# Mutating a minibinder against a Stenotrophobium rhamnosiphilum phosphotransferase

The target was a phosphotransferase from Stenotrophobium rhamnosiphilum, or possibly one domain of it.

Target sequence: MAVSDSRCNETEIRALLFHAERMVLWQSVEAWDDNSLSCSTSTHNDVKNPLRRDGALSSIHLAEYGAQMMAIHGALLVRKNTGGTLAPGVLTSLKDFEMHVPRIDDISAVLTGTAKVLISGASGSIYEFSIDAGDRRVASGRVSVLTLPGATTST

The starting design was a minibinder of 85 residues: MKITIDIDIPQTSEEAKKVLKELEEAVKENPKDPEANARYLESMRIYIKHLEAAEKYGPGAYPMPRDTYGLRAILYLLELKEESQ

Predicted structure:
């Protein structure tokens, strides 16, 4: 808050995501600027996490953790620059999505994530992200969003 | 252990419907968790409705900016395929 303009708690993240979402995966924004974001969470340890199957949380779901960091940073940036909310866009891909562990429910450490803008333009953006448990990298990748065809016009 | 994949998310309702068909077949082969199966089938159907709204009424009709309904369904499909060997 007043101590750091860069920090957001879980309630603020939920408002930024504007998802009707029971699955806000990040619990804190630790810092961000125009080009990057860092977050932390323990949602991978929550036995009620709806992504769990047979008691396990597959690391494949770290792709959504990455996508949410892009959404959070985009929302923060638009709010800072215009006071508004993030415009519609379609997730198009995750590329070079690396998983270094098969599951994450058994990792006691807090997860920390970093997302960085690689490309930002009128037609969309690309973020690179990484997720660590302590000093251990558990996932990384690139996530992309694209402005829908027809840009700002309706048909 | 390190596994690297690329995940493509369909950008049109026509393409997303093909993925929905694939998911429908995968859940039939994996009847163990009917609640999860229903949840992620519905997640893809929601994504299709979002795409259809934008296609019919323009991009402003897309109801949210960075929705993950399509991604969630695809991740579930990939998880099911891995379990089926």
């Amino acid at each position: 808050m007043a101590v750091s303009d860069s920090r957001c708690n879980e309630t603020e993240i939920r408002a930024l995501l504007f998802h009707a979402e029971r699955m806000v995966l990040w619990q804190s924004v630790e810092a961000w600027d125009d080009n990057s974001l860092s977050c932390s969470t323990s949602t991978h340890n929550d036995v009620k996490n709806p992504l769990r199957r047979d008691g396990a949380l597959s690391s494949i779901h770290l792709a959504e953790y990455g996508a949410q960091m892009m959404a959070i940073h985009g929302a923060l940036l638009v709010r800072k620059n215009t006071g508004g909310t993030l415009a519609p866009g379609v997730l198009t891909s995750l590329k070079d999505f690396e998983m270094h562990v098969p599951r994450i429910d058994d990792i006691s450490a807090v997860l920390t994530g970093t997302a960085k803008v690689l490309i930002s333009g009128a037609s969309g953006s690309i973020y690179e992200f990484s997720i660590d448990a302590g000093d251990r990298r558990v996932a990384s990748g690139r996530v992309s969003v694209l402005t829908l065809p027809g840009a700002t016009t309706s048909t | 252990m390190k596994i690297t994949i690329d995940i493509d998310i369909p950008q049109t309702s026509e393409e997303a419907k093909k993925v929905l068909k694939e998911l429908e077949e995968a859940v039939k082969e994996n009847p163990k968790d009917p609640e999860a199966n229903a949840r992620y089938l519905e997640s893809m159907r929601i994504y299709i409705k979002h795409l259809e709204a934008a296609e019919k009424y323009g991009p402003g009709a897309y109801p949210m900016p960075r929705d993950t309904y399509g991604l969630r369904a695809i991740l579930y499909l990939l998880e099911l395929k891995e379990e089926s060997q």

The site on the target combined an exposed strand edge from G89 to M99, a neighbouring helical surface bearing I60, H61, A63 and E64, and loops that included R53 and L86. The binder paired its first strand with that edge, laid its third helix against the helical surface, and reached target L86 with the loop preceding that helix.

All structures and effects on binding were computed predictions, and none was measured. Each design added mutations to the best design so far, and mutated positions always refer to the binder.

## 1. Positions 39 and 75

Per the model, R to K at position 39 with L to F at position 75 probably impaired recognition of the target severely. Residue 39 only grazed target P50 in either form. F75 met target I60, H61 and A63, as leucine had, but nearby binder L71 lost its packing against target E64 and L94. The ring may have been too bulky for the helix to sit closely. Neither mutation was kept.

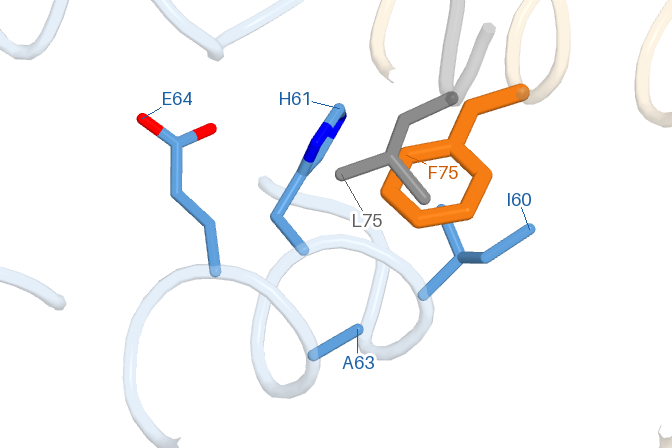
L to F at position 75, with the old side chain gray, the new one orange, and target I60, H61, A63 and E64 blue. The close-ups each come from a single predicted structure, whose polar contacts are dashed; the text counts only contacts that most of the models share.

## 2. Positions 6 and 71

For the variant with D to Y at position 6 and L to W at position 71, predicted affinity declined sharply. Y6 removed a like-charge pairing with target D96, while W71 kept target L91 and L94 and hydrogen bonded to E64. However, the binder shifted, and its D8 lost a salt bridge to target K95. Accommodating the large indole may have cost more than these local gains returned, and the pair was dropped.

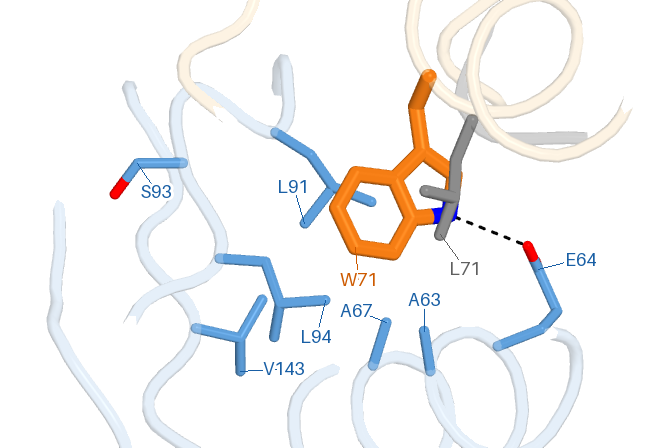
L to W at position 71, among target A63, E64, L91 and L94.

## 3. Positions 9 and 66

For I to L at position 9 with R to F at position 66, the model expected binding to hold. L9 preserved the backbone hydrogen bond to target T92. R66 had lain against target A71, L86 and V145 and bonded to the A87 backbone; F66 kept A71 and exchanged the rest for A20, A67, M70 and L91. This largely nonpolar patch apparently accepted a ring, but the starting design remained the best so far.

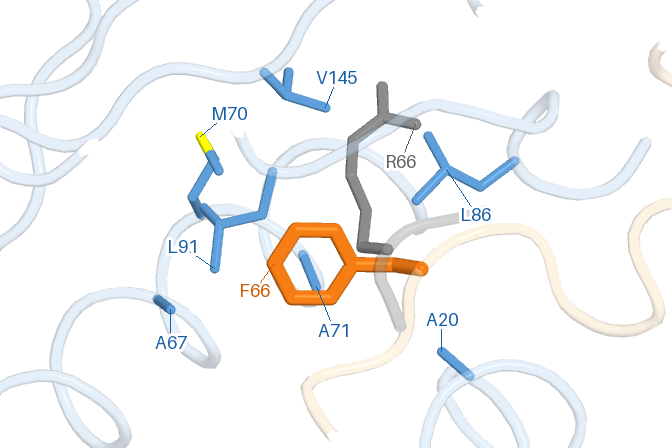
R to F at position 66, with target A20, A67, M70, A71 and L91.

## 4. Positions 75 and 80

With L to F at both positions 75 and 80, modelled binding was far worse. F80 rested on target R53, which leucine had only brushed. F75 exchanged target H61 for L94, and binder L71 again lost its packing on target E64 and L94. That repetition pointed to crowding by F75, although it was never tried alone. Both mutations were discarded.

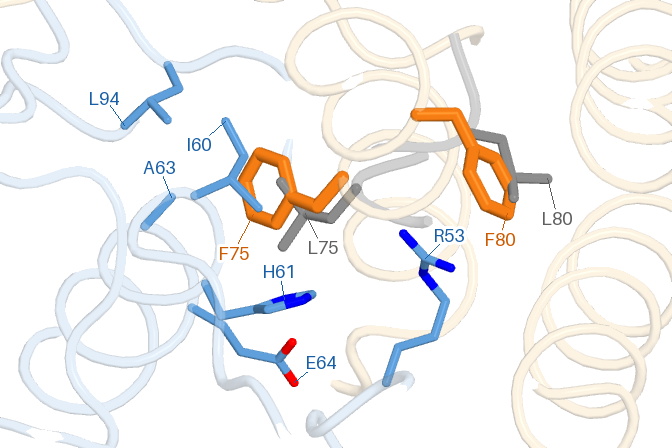
L to F at positions 75 and 80, near target R53, I60, H61, A63 and L94.

## 5. Positions 11 and 65

With Q to Y at position 11 and P to E at position 65, predicted affinity probably stayed level with the best design so far. Y11 extended its contact from target T92 to V90 and L146. E65 kept the backbone bond to target G89 but gave up proline's packing on L86. Gains and losses may have cancelled, and neither change was carried forward.

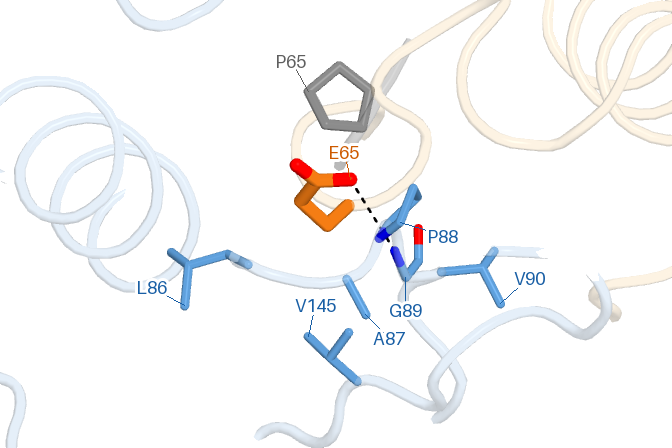
P to E at position 65, beside target L86, A87, P88 and G89.

## 6. Positions 11 and 72

In the variant with Q to G at position 11 and R to F at position 72, computed recognition of the target was poorer. Glycine had no side chain to lay against target T92. F72 still touched target M23 and E64 and added L51, but could not replace arginine's salt bridge to E64. A ring beside that carboxylate may have been unfavourable, as may the flexibility of glycine. The pair was set aside.

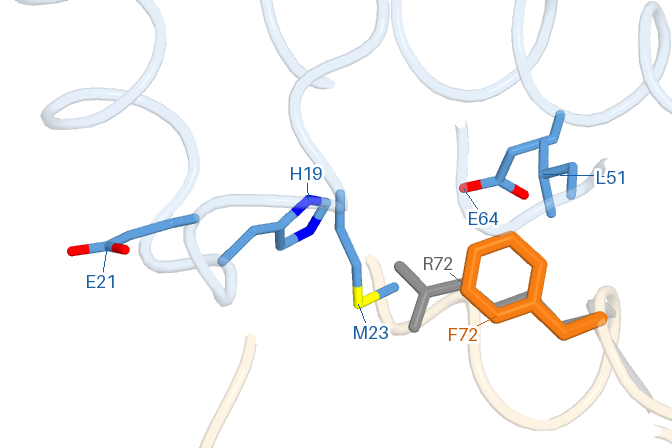
R to F at position 72, near target M23, L51 and E64.

## 7. Positions 56 and 68

According to the model, K to E at position 56 with T to Q at position 68 probably left recognition intact. Residue 56 had no lasting contact with the target in either form. The longer glutamine kept threonine's hydrogen bond to target E64, reached target A67 and L91, and bonded to the backbone of target Q68. The extra contacts brought no evident benefit, so the starting design stayed.

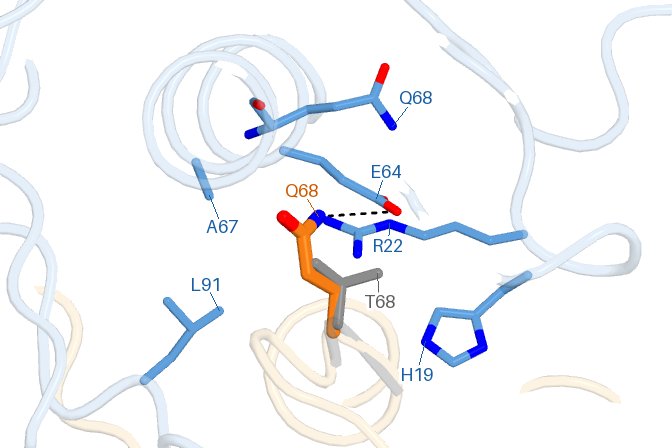
T to Q at position 68, with target E64, A67, Q68 and L91.

## 8. Positions 71 and 79

For L to F at position 71 with E to D at position 79, computed affinity held steady. F71 gave up target L94 and gained A63 and A67. D79, though shorter than glutamate, retained the salt bridge to target R53 and the hydrogen bond to H61. Each mutation preserved the chemical character of its position, which may explain the tolerance. Neither was adopted.

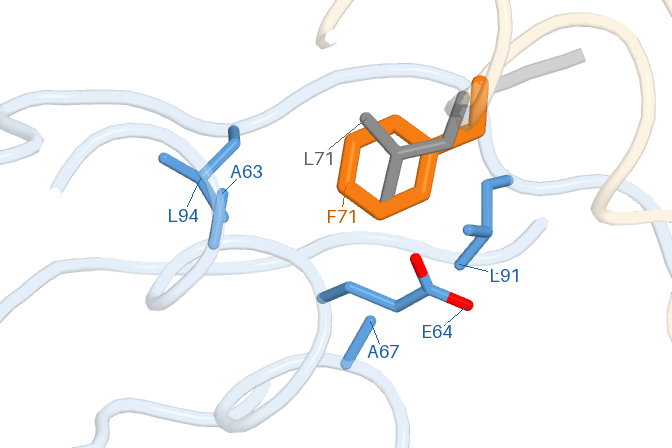
L to F at position 71, among target A63, E64, A67, L91 and L94.

## 9. Positions 4 and 9

For T to K at position 4 with I to Q at position 9, the model expected binding to fall. K4 added a salt bridge to target D96. Q9 kept the backbone pairing with target T92, but replaced isoleucine's packing on L91 and T92 with a hydrogen bond to the L91 backbone. The lost nonpolar contact plausibly outweighed the new polar ones, and the design was dropped.

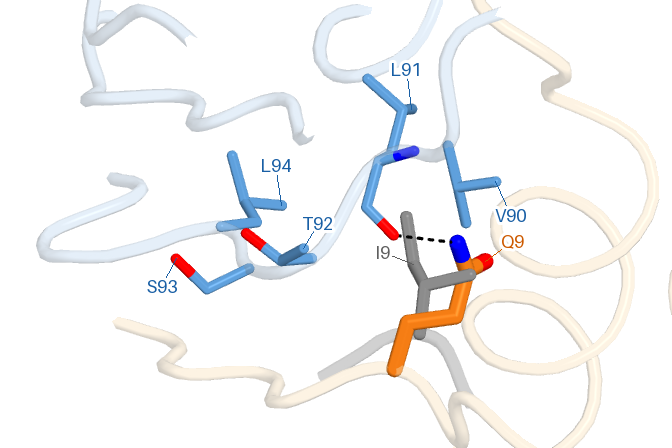
I to Q at position 9, along target V90, L91, T92, S93 and L94.

## 10. Positions 59 and 72

Under P to I at position 59 and R to K at position 72, predicted binding was essentially unaffected. I59 added target L146 to proline's contact with L148. K72 lost target M23 but kept the salt bridge to E64, as suited another long, positive side chain. The starting design remained the best so far.

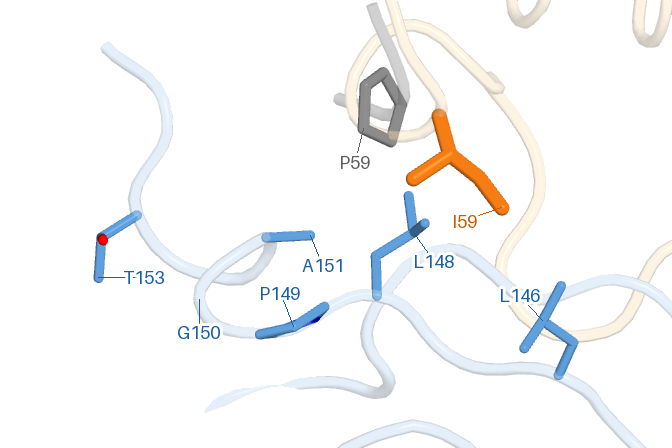
P to I at position 59, near target L146, L148 and P149.

## 11. Positions 5 and 72

With I to M at position 5 and R to A at position 72, modelled affinity probably matched that of the best design so far. M5 reproduced isoleucine's packing on target I60, F97 and M99. A72 lost the salt bridge to target E64 and scarcely reached the target at all. The bridge therefore appeared dispensable, and its loss alone was unlikely to explain design 6. Neither mutation was retained.

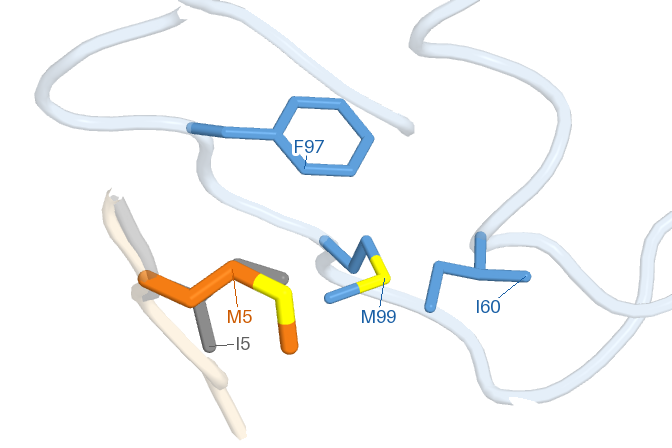
I to M at position 5, with target I60, F97 and M99.

## 12. Positions 60 and 66

In the variant with G to E at position 60 and R to Y at position 66, predicted recognition was better. E60 only skimmed target P88, where glycine had made no steady contact. Y66 kept arginine's packing on target A71, L86 and V145, added M70 and G89, and replaced the bond to A87 with a backbone pairing to G89. Unlike F66, it thus stayed on the original patch. Tyrosine seemed the likelier contributor, though no design separated the two. Both were carried forward in the new best design so far.

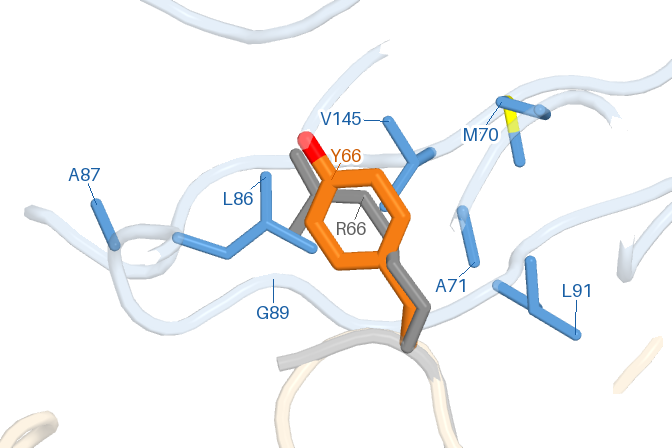
R to Y at position 66, among target M70, A71, L86, G89 and V145.

## 13. Positions 59 and 72

Per the model, P to L at position 59 with R to Y at position 72 probably weakened recognition. L59 kept target L148 but lost A151. Y72 lay against target R22, abandoning arginine's contacts with H19, M23 and E64. Together with design 6, this suggested that a rigid ring suited position 72 less well than a flexible cation or a small residue. Design 12 stayed in place.

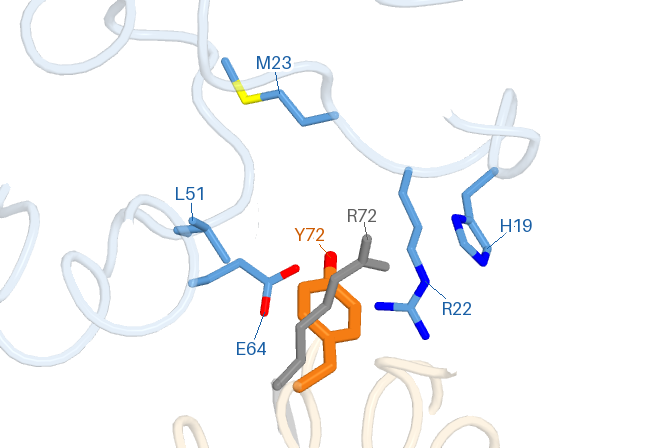
R to Y at position 72, near target H19, R22, M23 and E64.

## 14. Positions 75 and 79

For the variant with L to Q at position 75 and E to L at position 79, predicted affinity declined. Q75 hydrogen bonded to target H61 but lost A63. L79 touched target S58 and forfeited glutamate's salt bridge to R53 and hydrogen bond to H61. Putting a polar group on a largely nonpolar patch and removing an acid beside an arginine could each have hurt. Both mutations were rejected.

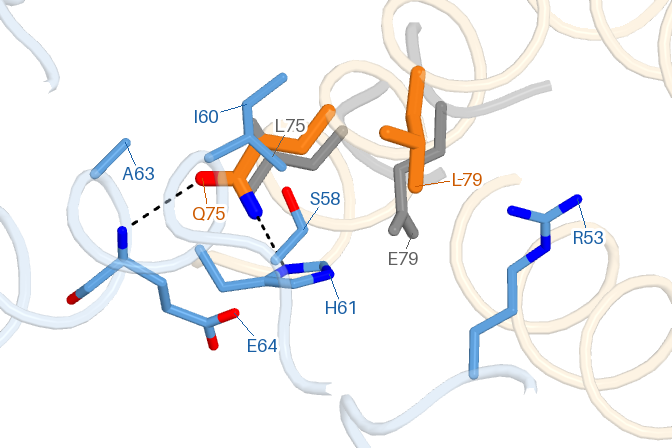
L to Q at position 75 and E to L at position 79, with target R53, S58, I60, H61 and A63.

## 15. Positions 40 and 67

For Y to M at position 40 with D to N at position 67, the model expected binding to rise. M40 settled against target L51, which tyrosine had only grazed, and binder D33 gained contacts with target R53 and D54. The flexible methionine may have let the second helix approach that loop. Residue 67 remained marginal to target H19 and L91, though removing its charge could also have mattered. Both mutations joined those of design 12 in the best design so far.

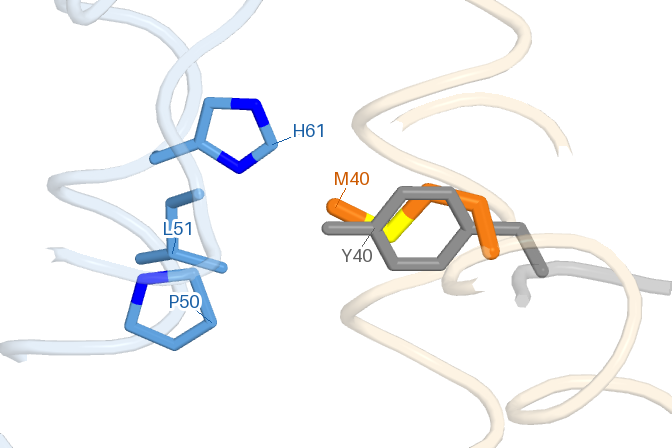
Y to M at position 40, near target P50, L51 and H61.

## 16. Positions 75 and 78

Under L to A at position 75 and L to F at position 78, modelled binding was about the same. A75 kept target I60 but lost H61, A63 and E64, while F78 touched I60 as leucine had. Position 75 seemed to tolerate shrinking better than enlargement, although F78 may have compensated. The pair was not kept.

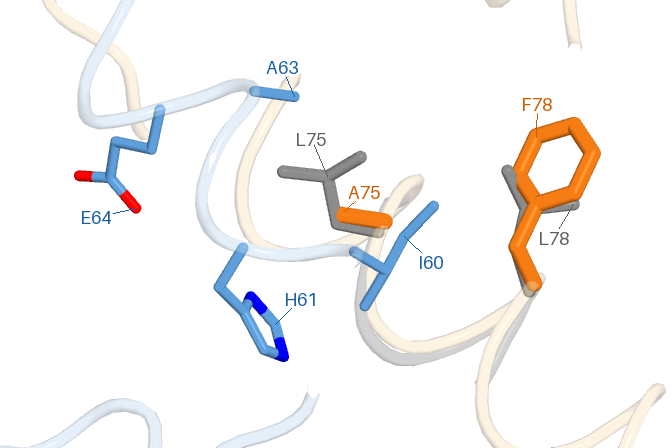
L to A at position 75 and L to F at position 78, with target I60, H61, A63 and E64.

## 17. Positions 30 and 71

With N to M at position 30 and L to Y at position 71, predicted affinity probably sank below the best design so far. Residue 30 went from a faint contact with target R53 to a hydrogen bond through its own backbone. Y71 lost target L94 and met A63, E64, A67 and L91, just as the tolerated F71 had, so these contacts did not explain the decline. Burying the hydroxyl was one possible cost. Design 15 stayed in place.

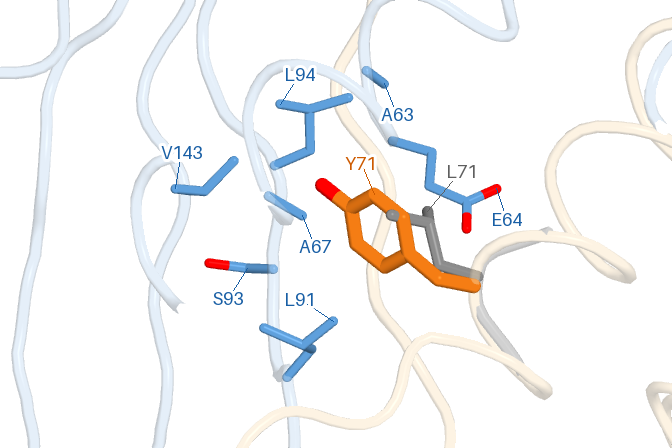
L to Y at position 71, among target A63, E64, A67, L91 and L94.

## 18. Positions 8 and 76

In the variant with D to E at position 8 and Y to W at position 76, computed recognition was intact. E8 preserved the salt bridge to target K95. W76 spread from target R53 onto L51 and R52, but binder D33, A36 and R39 each lost a contact with the same loop, suggesting an even trade. Neither mutation was adopted.

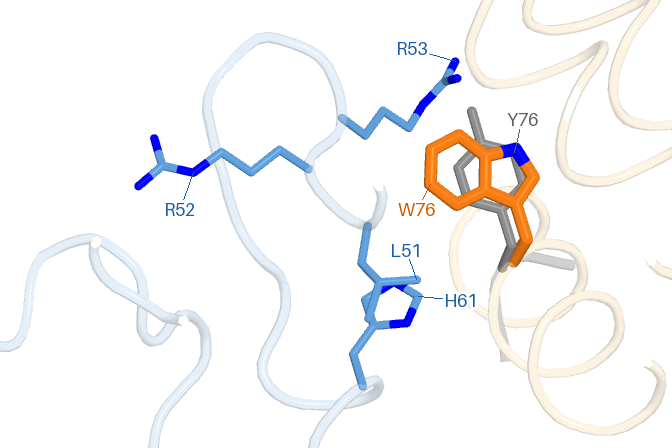
Y to W at position 76, beside target L51, R52, R53 and H61.

## The final design and what the predictions favored

Design 15 was the best overall, with a confidently modelled interface and far better predicted binding than the start. It carried Y to M at position 40, G to E at position 60, R to Y at position 66 and D to N at position 67.

Final sequence: MKITIDIDIPQTSEEAKKVLKELEEAVKENPKDPEANARMLESMRIYIKHLEAAEKYGPEAYPMPYNTYGLRAILYLLELKEESQ

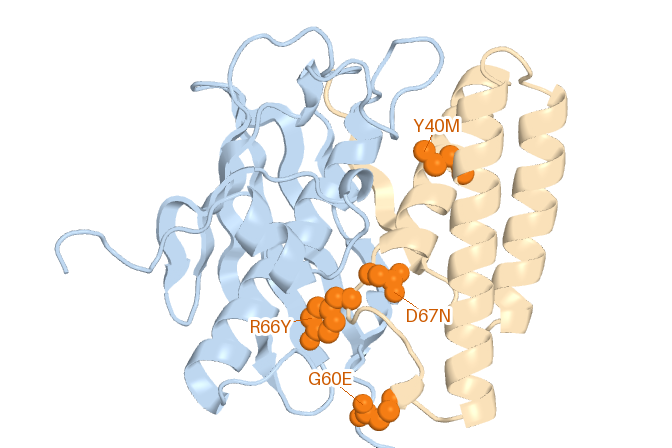
The final complex, with the target pale blue, the binder pale orange, and side chains that differ from the start as orange spheres.

Because mutations came in pairs, preferences at single positions remained inferences. The predictions favored a binder strand paired with the target's edge through positions 3, 5, 7 and 9, with nonpolar side chains at 5 (isoleucine or methionine) and 9 (isoleucine or leucine), and an acid at 8 facing target K95. The gains came away from that strand: binder Y66 on target A71, L86 and V145, introduced with binder E60, and binder M40 on target L51, introduced with binder N67.

On the binder's third helix, the predictions favored leucine or phenylalanine at 71, leucine at 75 (or alanine alongside F78), and an acid at 79 near target R53 and H61. Position 72 accepted arginine, lysine or alanine. The choices to avoid were those that accompanied weaker predicted binding: phenylalanine at 75 and tryptophan at 71 above all, then tyrosine at 71, aromatic rings at 72, glutamine at 9, and glutamine at 75 combined with leucine at 79.